User: The target is a putative beta-lactamase-inhibitor-like PepSY-like domain-containing protein from unclassified Bacteroidota.

Target sequence: MKKMILAVLILSVTTASAQKISANKVPAVVSKAVDQKFPDAQALKWERENDNFEANFKDGLKNRSVLVAPSGKIMEVETAIGTASLPAKVREYVSANYKNAKIKEAAEIVQASGEMNYEAEVNGMDLLFSSKGTFIKAVKD

Starting nanobody, numbered sequentially like the target: DVQLQASGGGSVQAGGSLRLSCVASQNISSIALVGWYRQVPGSQRERVALIAFSFSMYAGSVEGRFTISRDNAKNSIYLQMNNLKPEDSAVYYCRAGDDPDYWGQGTQVTVSS

This is the structural model for those sequences.
Amino acid sequence: MKKMILAVLILSVTTASAQKISANKVPAVVSKAVDQKFPDAQALKWERENDNFEANFKDGLKNRSVLVAPSGKIMEVETAIGTASLPAKVREYVSANYKNAKIKEAAEIVQASGEMNYEAEVNGMDLLFSSKGTFIKAVKD
Amino acid sequence: DVQLQASGGGSVQAGGSLRLSCVASQNISSIALVGWYRQVPGSQRERVALIAFSFSMYAGSVEGRFTISRDNAKNSIYLQMNNLKPEDSAVYYCRAGDDPDYWGQGTQVTVSS
């Protein structure tokens, strides 16, 4: 029998999660920032993520996820890539640490600072790597 | 080590255009970061345009006027500069990589009013 101790340990952990929102609830400065930066965006969908807004859209053949602060500042751009486009070092790490697991999805991530990362989804987790393929952390999907 | 050779600078009147080129001494197709920076005497070198993976970034002062591109087959990085202003006058430096990074020697751009 599972105890409800996790719920009672309400040391009350609330996990932030992305929640779908309609476009009319997105601040104008936020939607304008995405429209100006990605004028060819198609199938645009919005989610609220903590205090930020996430735009998901097609940009030509690319699937992008863009995190935007309430101020309209683009904080992060994530672009889906084929798993074969990951550095060999990333695939080697997954093979060594996640026996028999397959990389389900992969992405390139650019921060507002210009910092670049790779992301690989394995076993319901997002594994984050440096631009050189060095492992940084794993986050539950 | 990668050596970068920048060219295409020169003098032009305001409203004009220039195209800068940067040729690498060896294959840079695996380098995810390339860019152009500029420096005015007495100031720090500033980022003008950057390609990081498949995403391009621009300084606000050049957005809509400048376009960065790369041609991996020619080991080259380009900066198309349109509607040039006197404020764009600087030495322009190309960059490839991020730790290690490699820099060109610079090419002078002078825009007269």

Advisor: All structures and binding outcomes here are computed, not measured.

User: Binder F53, in CDR2, rests against target E108, I109, V110, M116, N117 and Y118. By your best estimate, does F53N strengthen, weaken or preserve binding?

Advisor: It weakens it greatly, by this estimate, so the parent stays. No reliable pose emerges. Small, polar asparagine probably gives up the ring's packing without compensation.

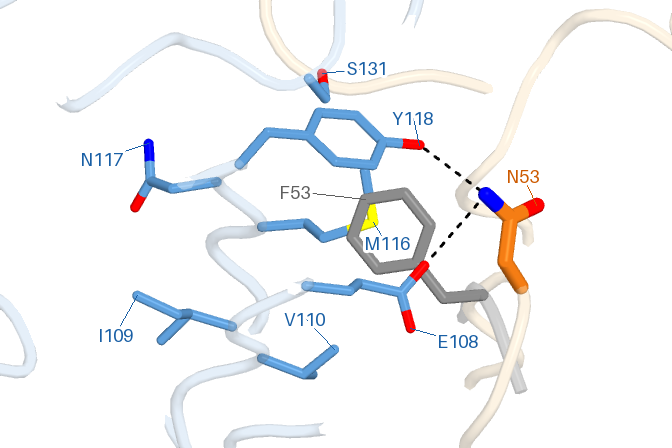
F53N near target E108, V110 and M116, with the old side chain gray, the new one orange and target residues blue. Here and below, any dashes link polar atoms that lie close in one sampled model; the text follows the consensus of the predictions, so the two can differ.

User: Binder S54, in CDR2, touches target K62. Assess whether S54Y damages binding.

Advisor: It does; predicted binding suffers badly, and the edit is dropped. The candidate cannot be placed with confidence, though tyrosine may be too bulky here.

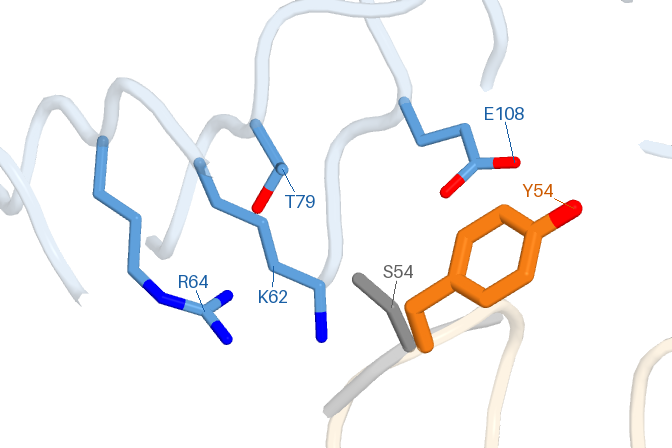
S54Y overlaid on the parent's pose, near target K62, R64, T79 and E108.

User: Is S54G, at the same serine beside target K62, predicted to improve on the parent?

Advisor: No, it is a large step backward, with an uncertain pose. Glycine removes the hydroxyl and may loosen the loop, so smallness alone seems insufficient. Serine stays.

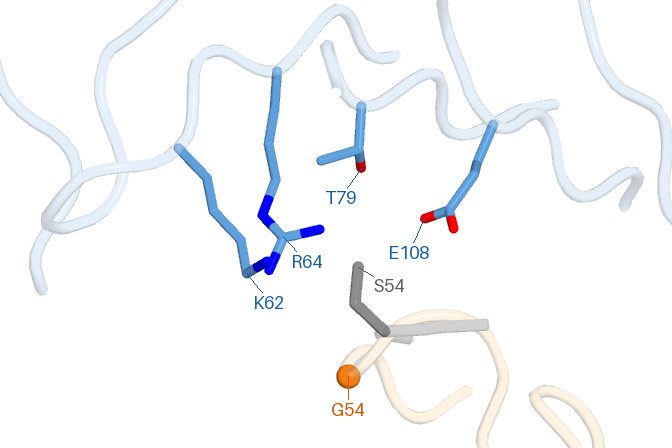
S54G with target K62, R64, T79 and E108.

User: Binder M57, in CDR2, lies against target G114. Does M57F compromise recognition?

Advisor: Yes, predicted recognition is severely compromised, so methionine remains. There is no dependable pose, but a rigid ring may fit poorly where a flexible chain can adapt.

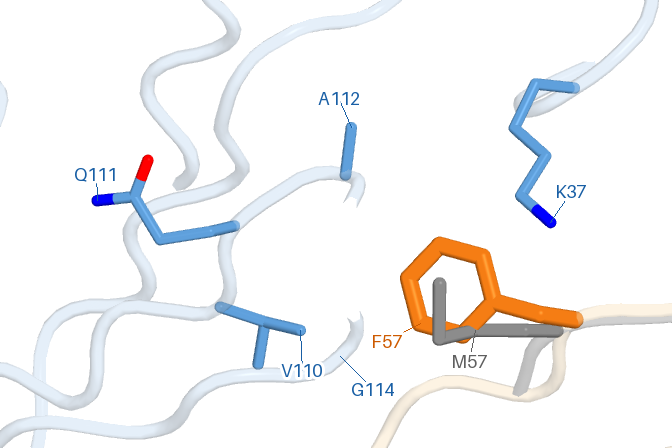
M57F with target V110, Q111, A112 and G114.

User: Binder A52, in CDR2, contacts target V110 and M116. Would you expect A52G to strengthen, weaken or preserve binding?

Advisor: I would expect much weaker binding, and the parent stands. The bound arrangement is unresolved. Losing the methyl group plausibly costs both packing and backbone restraint.

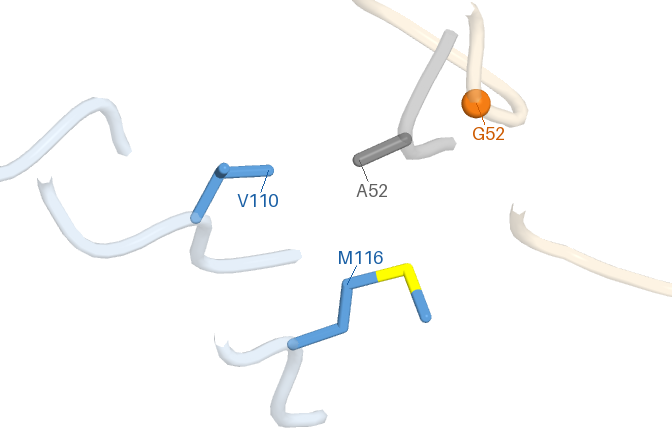
A52G overlaid on the parent's pose, near target V110 and M116.

User: Binder F53 spans the target strands around V110 and M116. Assess whether F53H damages binding.

Advisor: It does; computed binding falls sharply, and the edit is discarded. No convincing pose appears. Histidine keeps a ring, but this smaller, more polar one apparently cannot reproduce phenylalanine's fit.

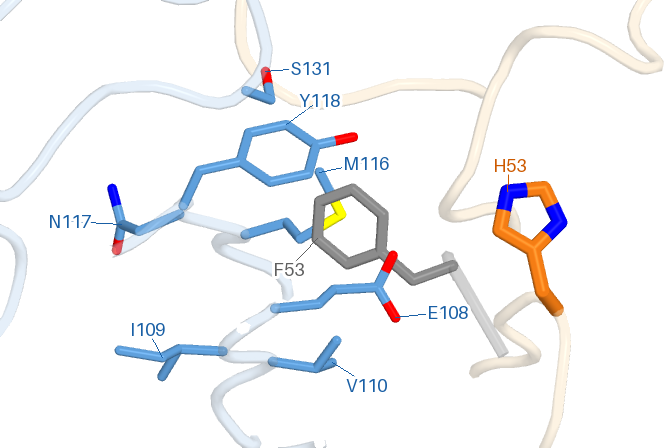
F53H with target E108, V110, M116 and Y118.

User: Binder F55, in CDR2, meets target K37, F38, V77 and V110. Is F55S predicted to be an improvement?

Advisor: No, a step backward, leaving the parent in place. The candidate's position is uncertain, but serine probably covers this largely hydrophobic patch poorly.

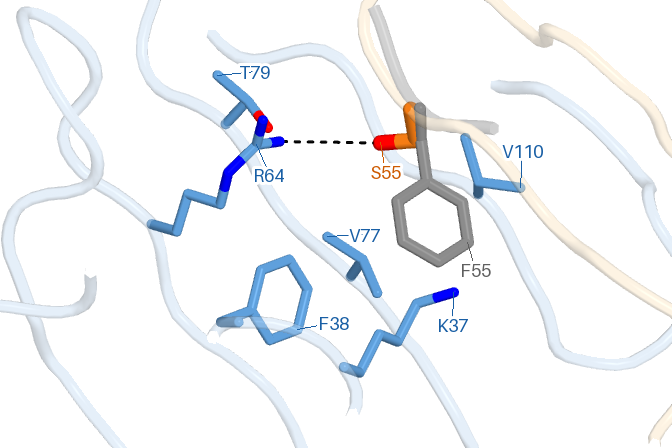
F55S with target K37, F38, V77 and V110.

User: F53A removes the binder's ring from target E108 through V110 and M116 through Y118. Does it compromise recognition?

Advisor: Yes, modelled recognition is far poorer, and the parent is retained. No trustworthy pose results. A methyl group presumably offers too little in exchange for the lost packing.

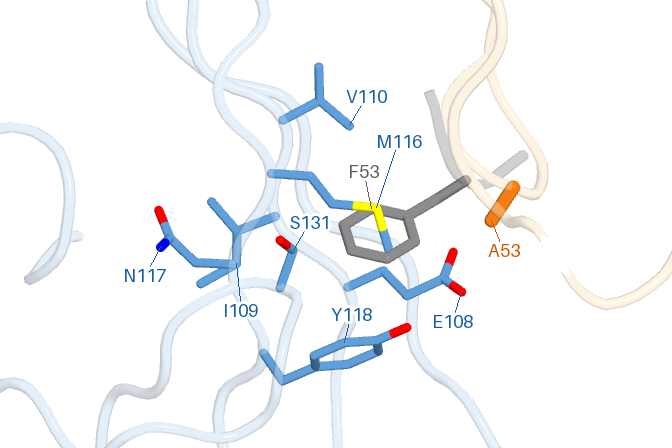
F53A with target E108, V110, M116 and Y118.

User: What is your estimate for F53M, which replaces that same ring against target V110 and M116: stronger, weaker or preserved binding?

Advisor: Much weaker, by this estimate, so it is set aside. The pose is again unreliable, and the result suggests that hydrophobic bulk alone does not satisfy this position.

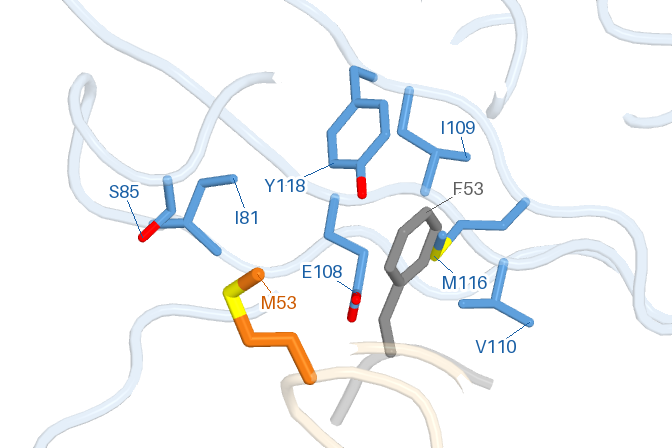
F53M with target I81, E108, V110 and M116.

User: Assess whether F53S, also replacing the binder's contact with target E108, V110, M116 and their neighbors, damages binding.

Advisor: It does; predicted binding suffers, though less than with the earlier replacements here. The parent stays. Without a credible pose, contacts cannot explain the milder loss.

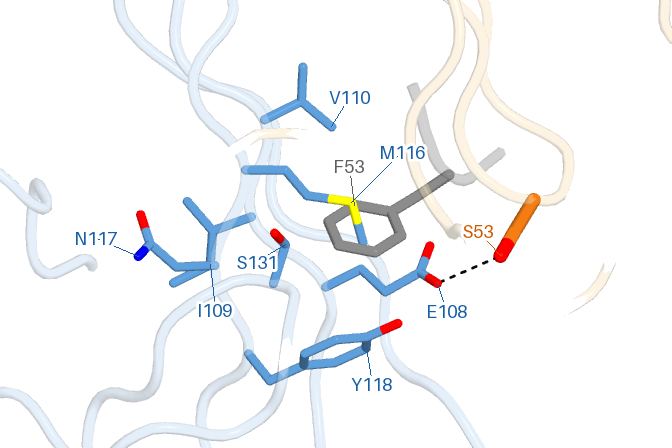
F53S with target E108, V110, M116 and Y118.

User: Is F53P, replacing the binder's ring on those same target strands, predicted to improve on the parent?

Advisor: Yes, an improvement, and it becomes the parent. Binder P53 touches target E108 and M116, and the pose shifts. Binder S54 gains packing against target T79 and a backbone hydrogen bond to E108, while binder L33 reaches target G114. Binder A52 loses its packing against target V110 and M116, and binder F55 leaves target K37. Proline restricts the backbone, so it may favor a loop shape that positions its neighbors better, a compensation the other replacements probably lack.

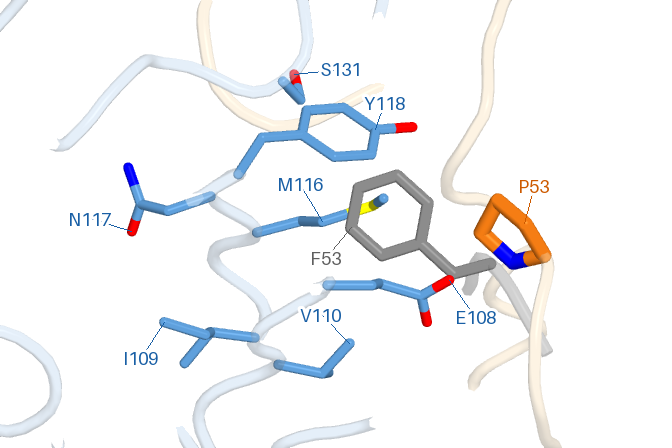
F53P with target E108, V110, M116 and Y118.

User: Binder S54 now makes backbone hydrogen bonds to target K62, R64 and E108, touches T79, and hydrogen bonds to E108 through its side chain. Does S54D compromise recognition?

Advisor: Yes, predicted recognition is badly compromised, so serine is kept. No clear pose emerges. Aspartate would put a negative charge beside target E108, likely trading a hydrogen bond for repulsion.

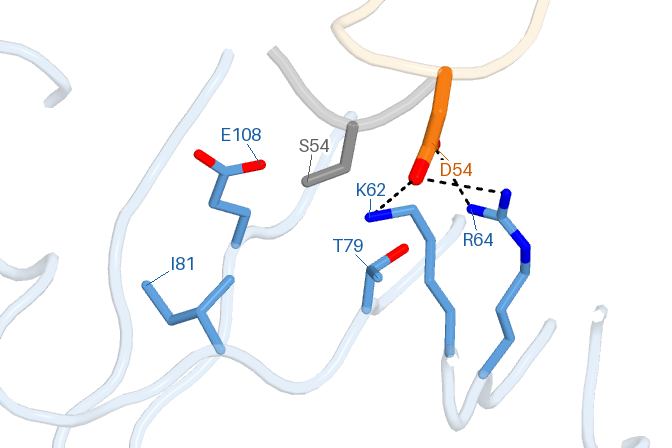
S54D with target K62, R64, T79 and E108.

User: Binder A52 now only grazes target E108 and V110. Would you estimate that A52S strengthens, weakens or preserves binding?

Advisor: It strengthens it, by this estimate, making A52S/F53P the parent. Binder S52 hydrogen bonds to target E108 and contacts M116. Binder M57 reaches target A112 and binder E63 forms a salt bridge with target K37, although binder P53 loses target E108. The hydroxyl probably helps by giving that carboxylate a partner with little added bulk.

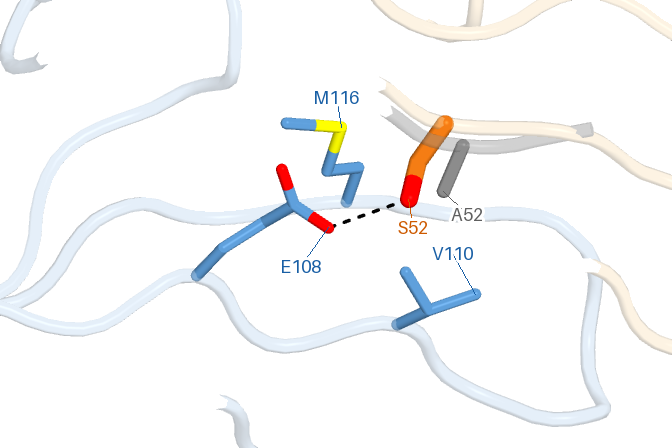
A52S with target E108, V110 and M116.

User: Binder L33, in CDR1, sits against target E115 and M116. Assess whether L33I damages binding.

Advisor: It doesn't; predicted binding is about the same, and the parent keeps leucine. Isoleucine contacts target V110, G114 and M116. However, binder R95 loses its hydrogen bond to the target's G114 backbone, and binder D98 approaches the similarly charged target E115. These changes may offset the new packing.

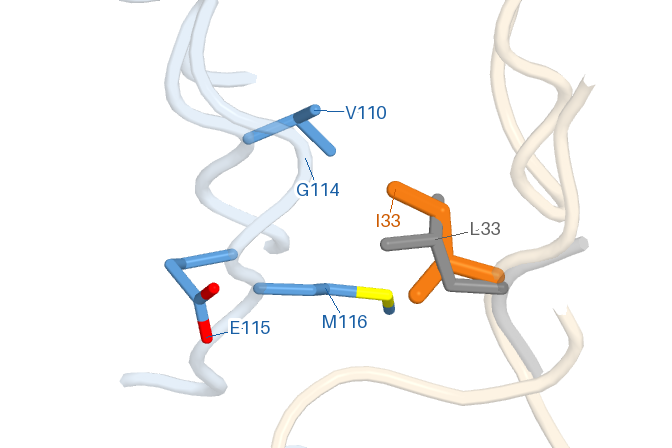
L33I with target V110, G114, E115 and M116.

User: In this parent, binder F55 contacts target K37, F38 and V77. Is F55V predicted to be an improvement?

Advisor: Yes, an improvement, and the edit is carried forward. Binder V55 nestles against target V77 and V110. Binder S54 adds a hydrogen bond to target T79, and binder M57 meets target V110. Unlike serine, valine is hydrophobic, and its compact shape may let the loop settle closer than phenylalanine allows.

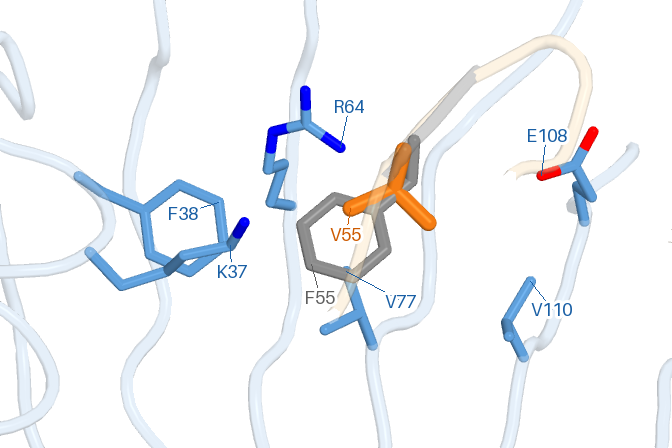
F55V with target K37, F38, V77 and V110.

User: With binder V55 against target V77 and V110, does V55E compromise recognition?

Advisor: Yes, computed recognition is far worse, so valine stays. The pose is doubtful, but burying a charge against hydrophobic residues, near target E108, would probably be costly.

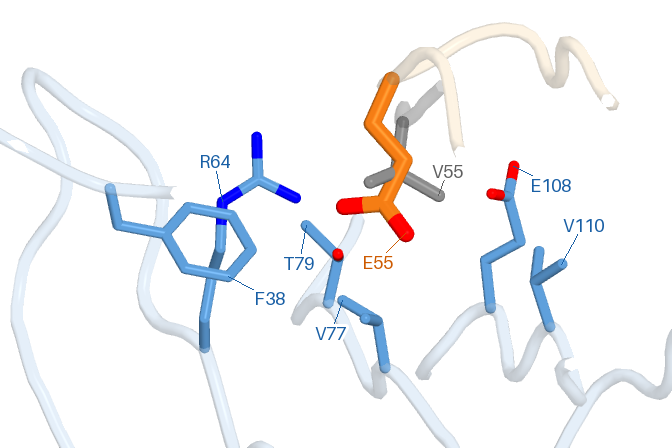
V55E overlaid on the parent's pose, near target V77, E108 and V110.

User: Which candidate is best overall?

Advisor: A52S/F53P/F55V, which has a confidently modelled interface and is predicted to bind far better than the starting nanobody.

Its sequence: DVQLQASGGGSVQAGGSLRLSCVASQNISSIALVGWYRQVPGSQRERVALISPSVSMYAGSVEGRFTISRDNAKNSIYLQMNNLKPEDSAVYYCRAGDDPDYWGQGTQVTVSS

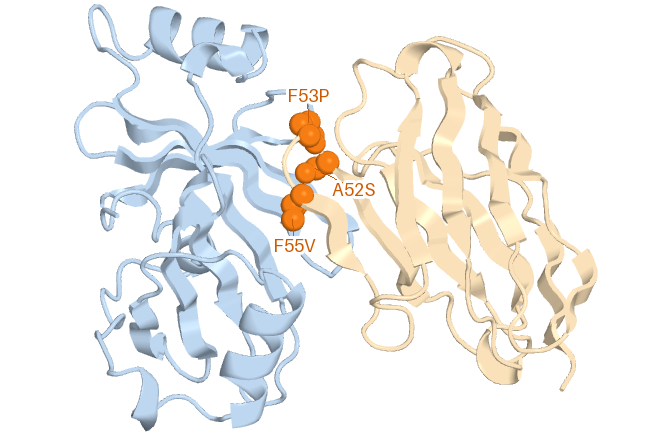
The whole final complex, with the target pale blue, the binder pale orange and the A52S/F53P/F55V side chains as orange spheres.

User: What does this target want from a binder?

Advisor: The predictions favor a compact CDR2 that pairs hydrogen bonding with hydrophobic packing across the target's strands. Serines at binder positions 52 and 54 engage target E108, with the latter also bonding to target T79 and making backbone bonds to K62 and R64. Between them, proline is favored at 53, probably for loop shape. A small hydrophobic valine at 55 and a flexible methionine at 57 cover target V77 and V110, while binder S56 makes a backbone hydrogen bond to target K37.

Around this core, binder position 33 accepts leucine or isoleucine against target M116. Binder R47, R95 and D98 hydrogen bond to the target backbone at A112, G114 and M116, respectively, although no edit tests them directly.

The predictions argue against negative charge at binder positions 54 and 55, glycine at 52 or 54, tyrosine at 54, serine at 55 and phenylalanine at 57. At 53, they disfavor every tested replacement for phenylalanine except proline.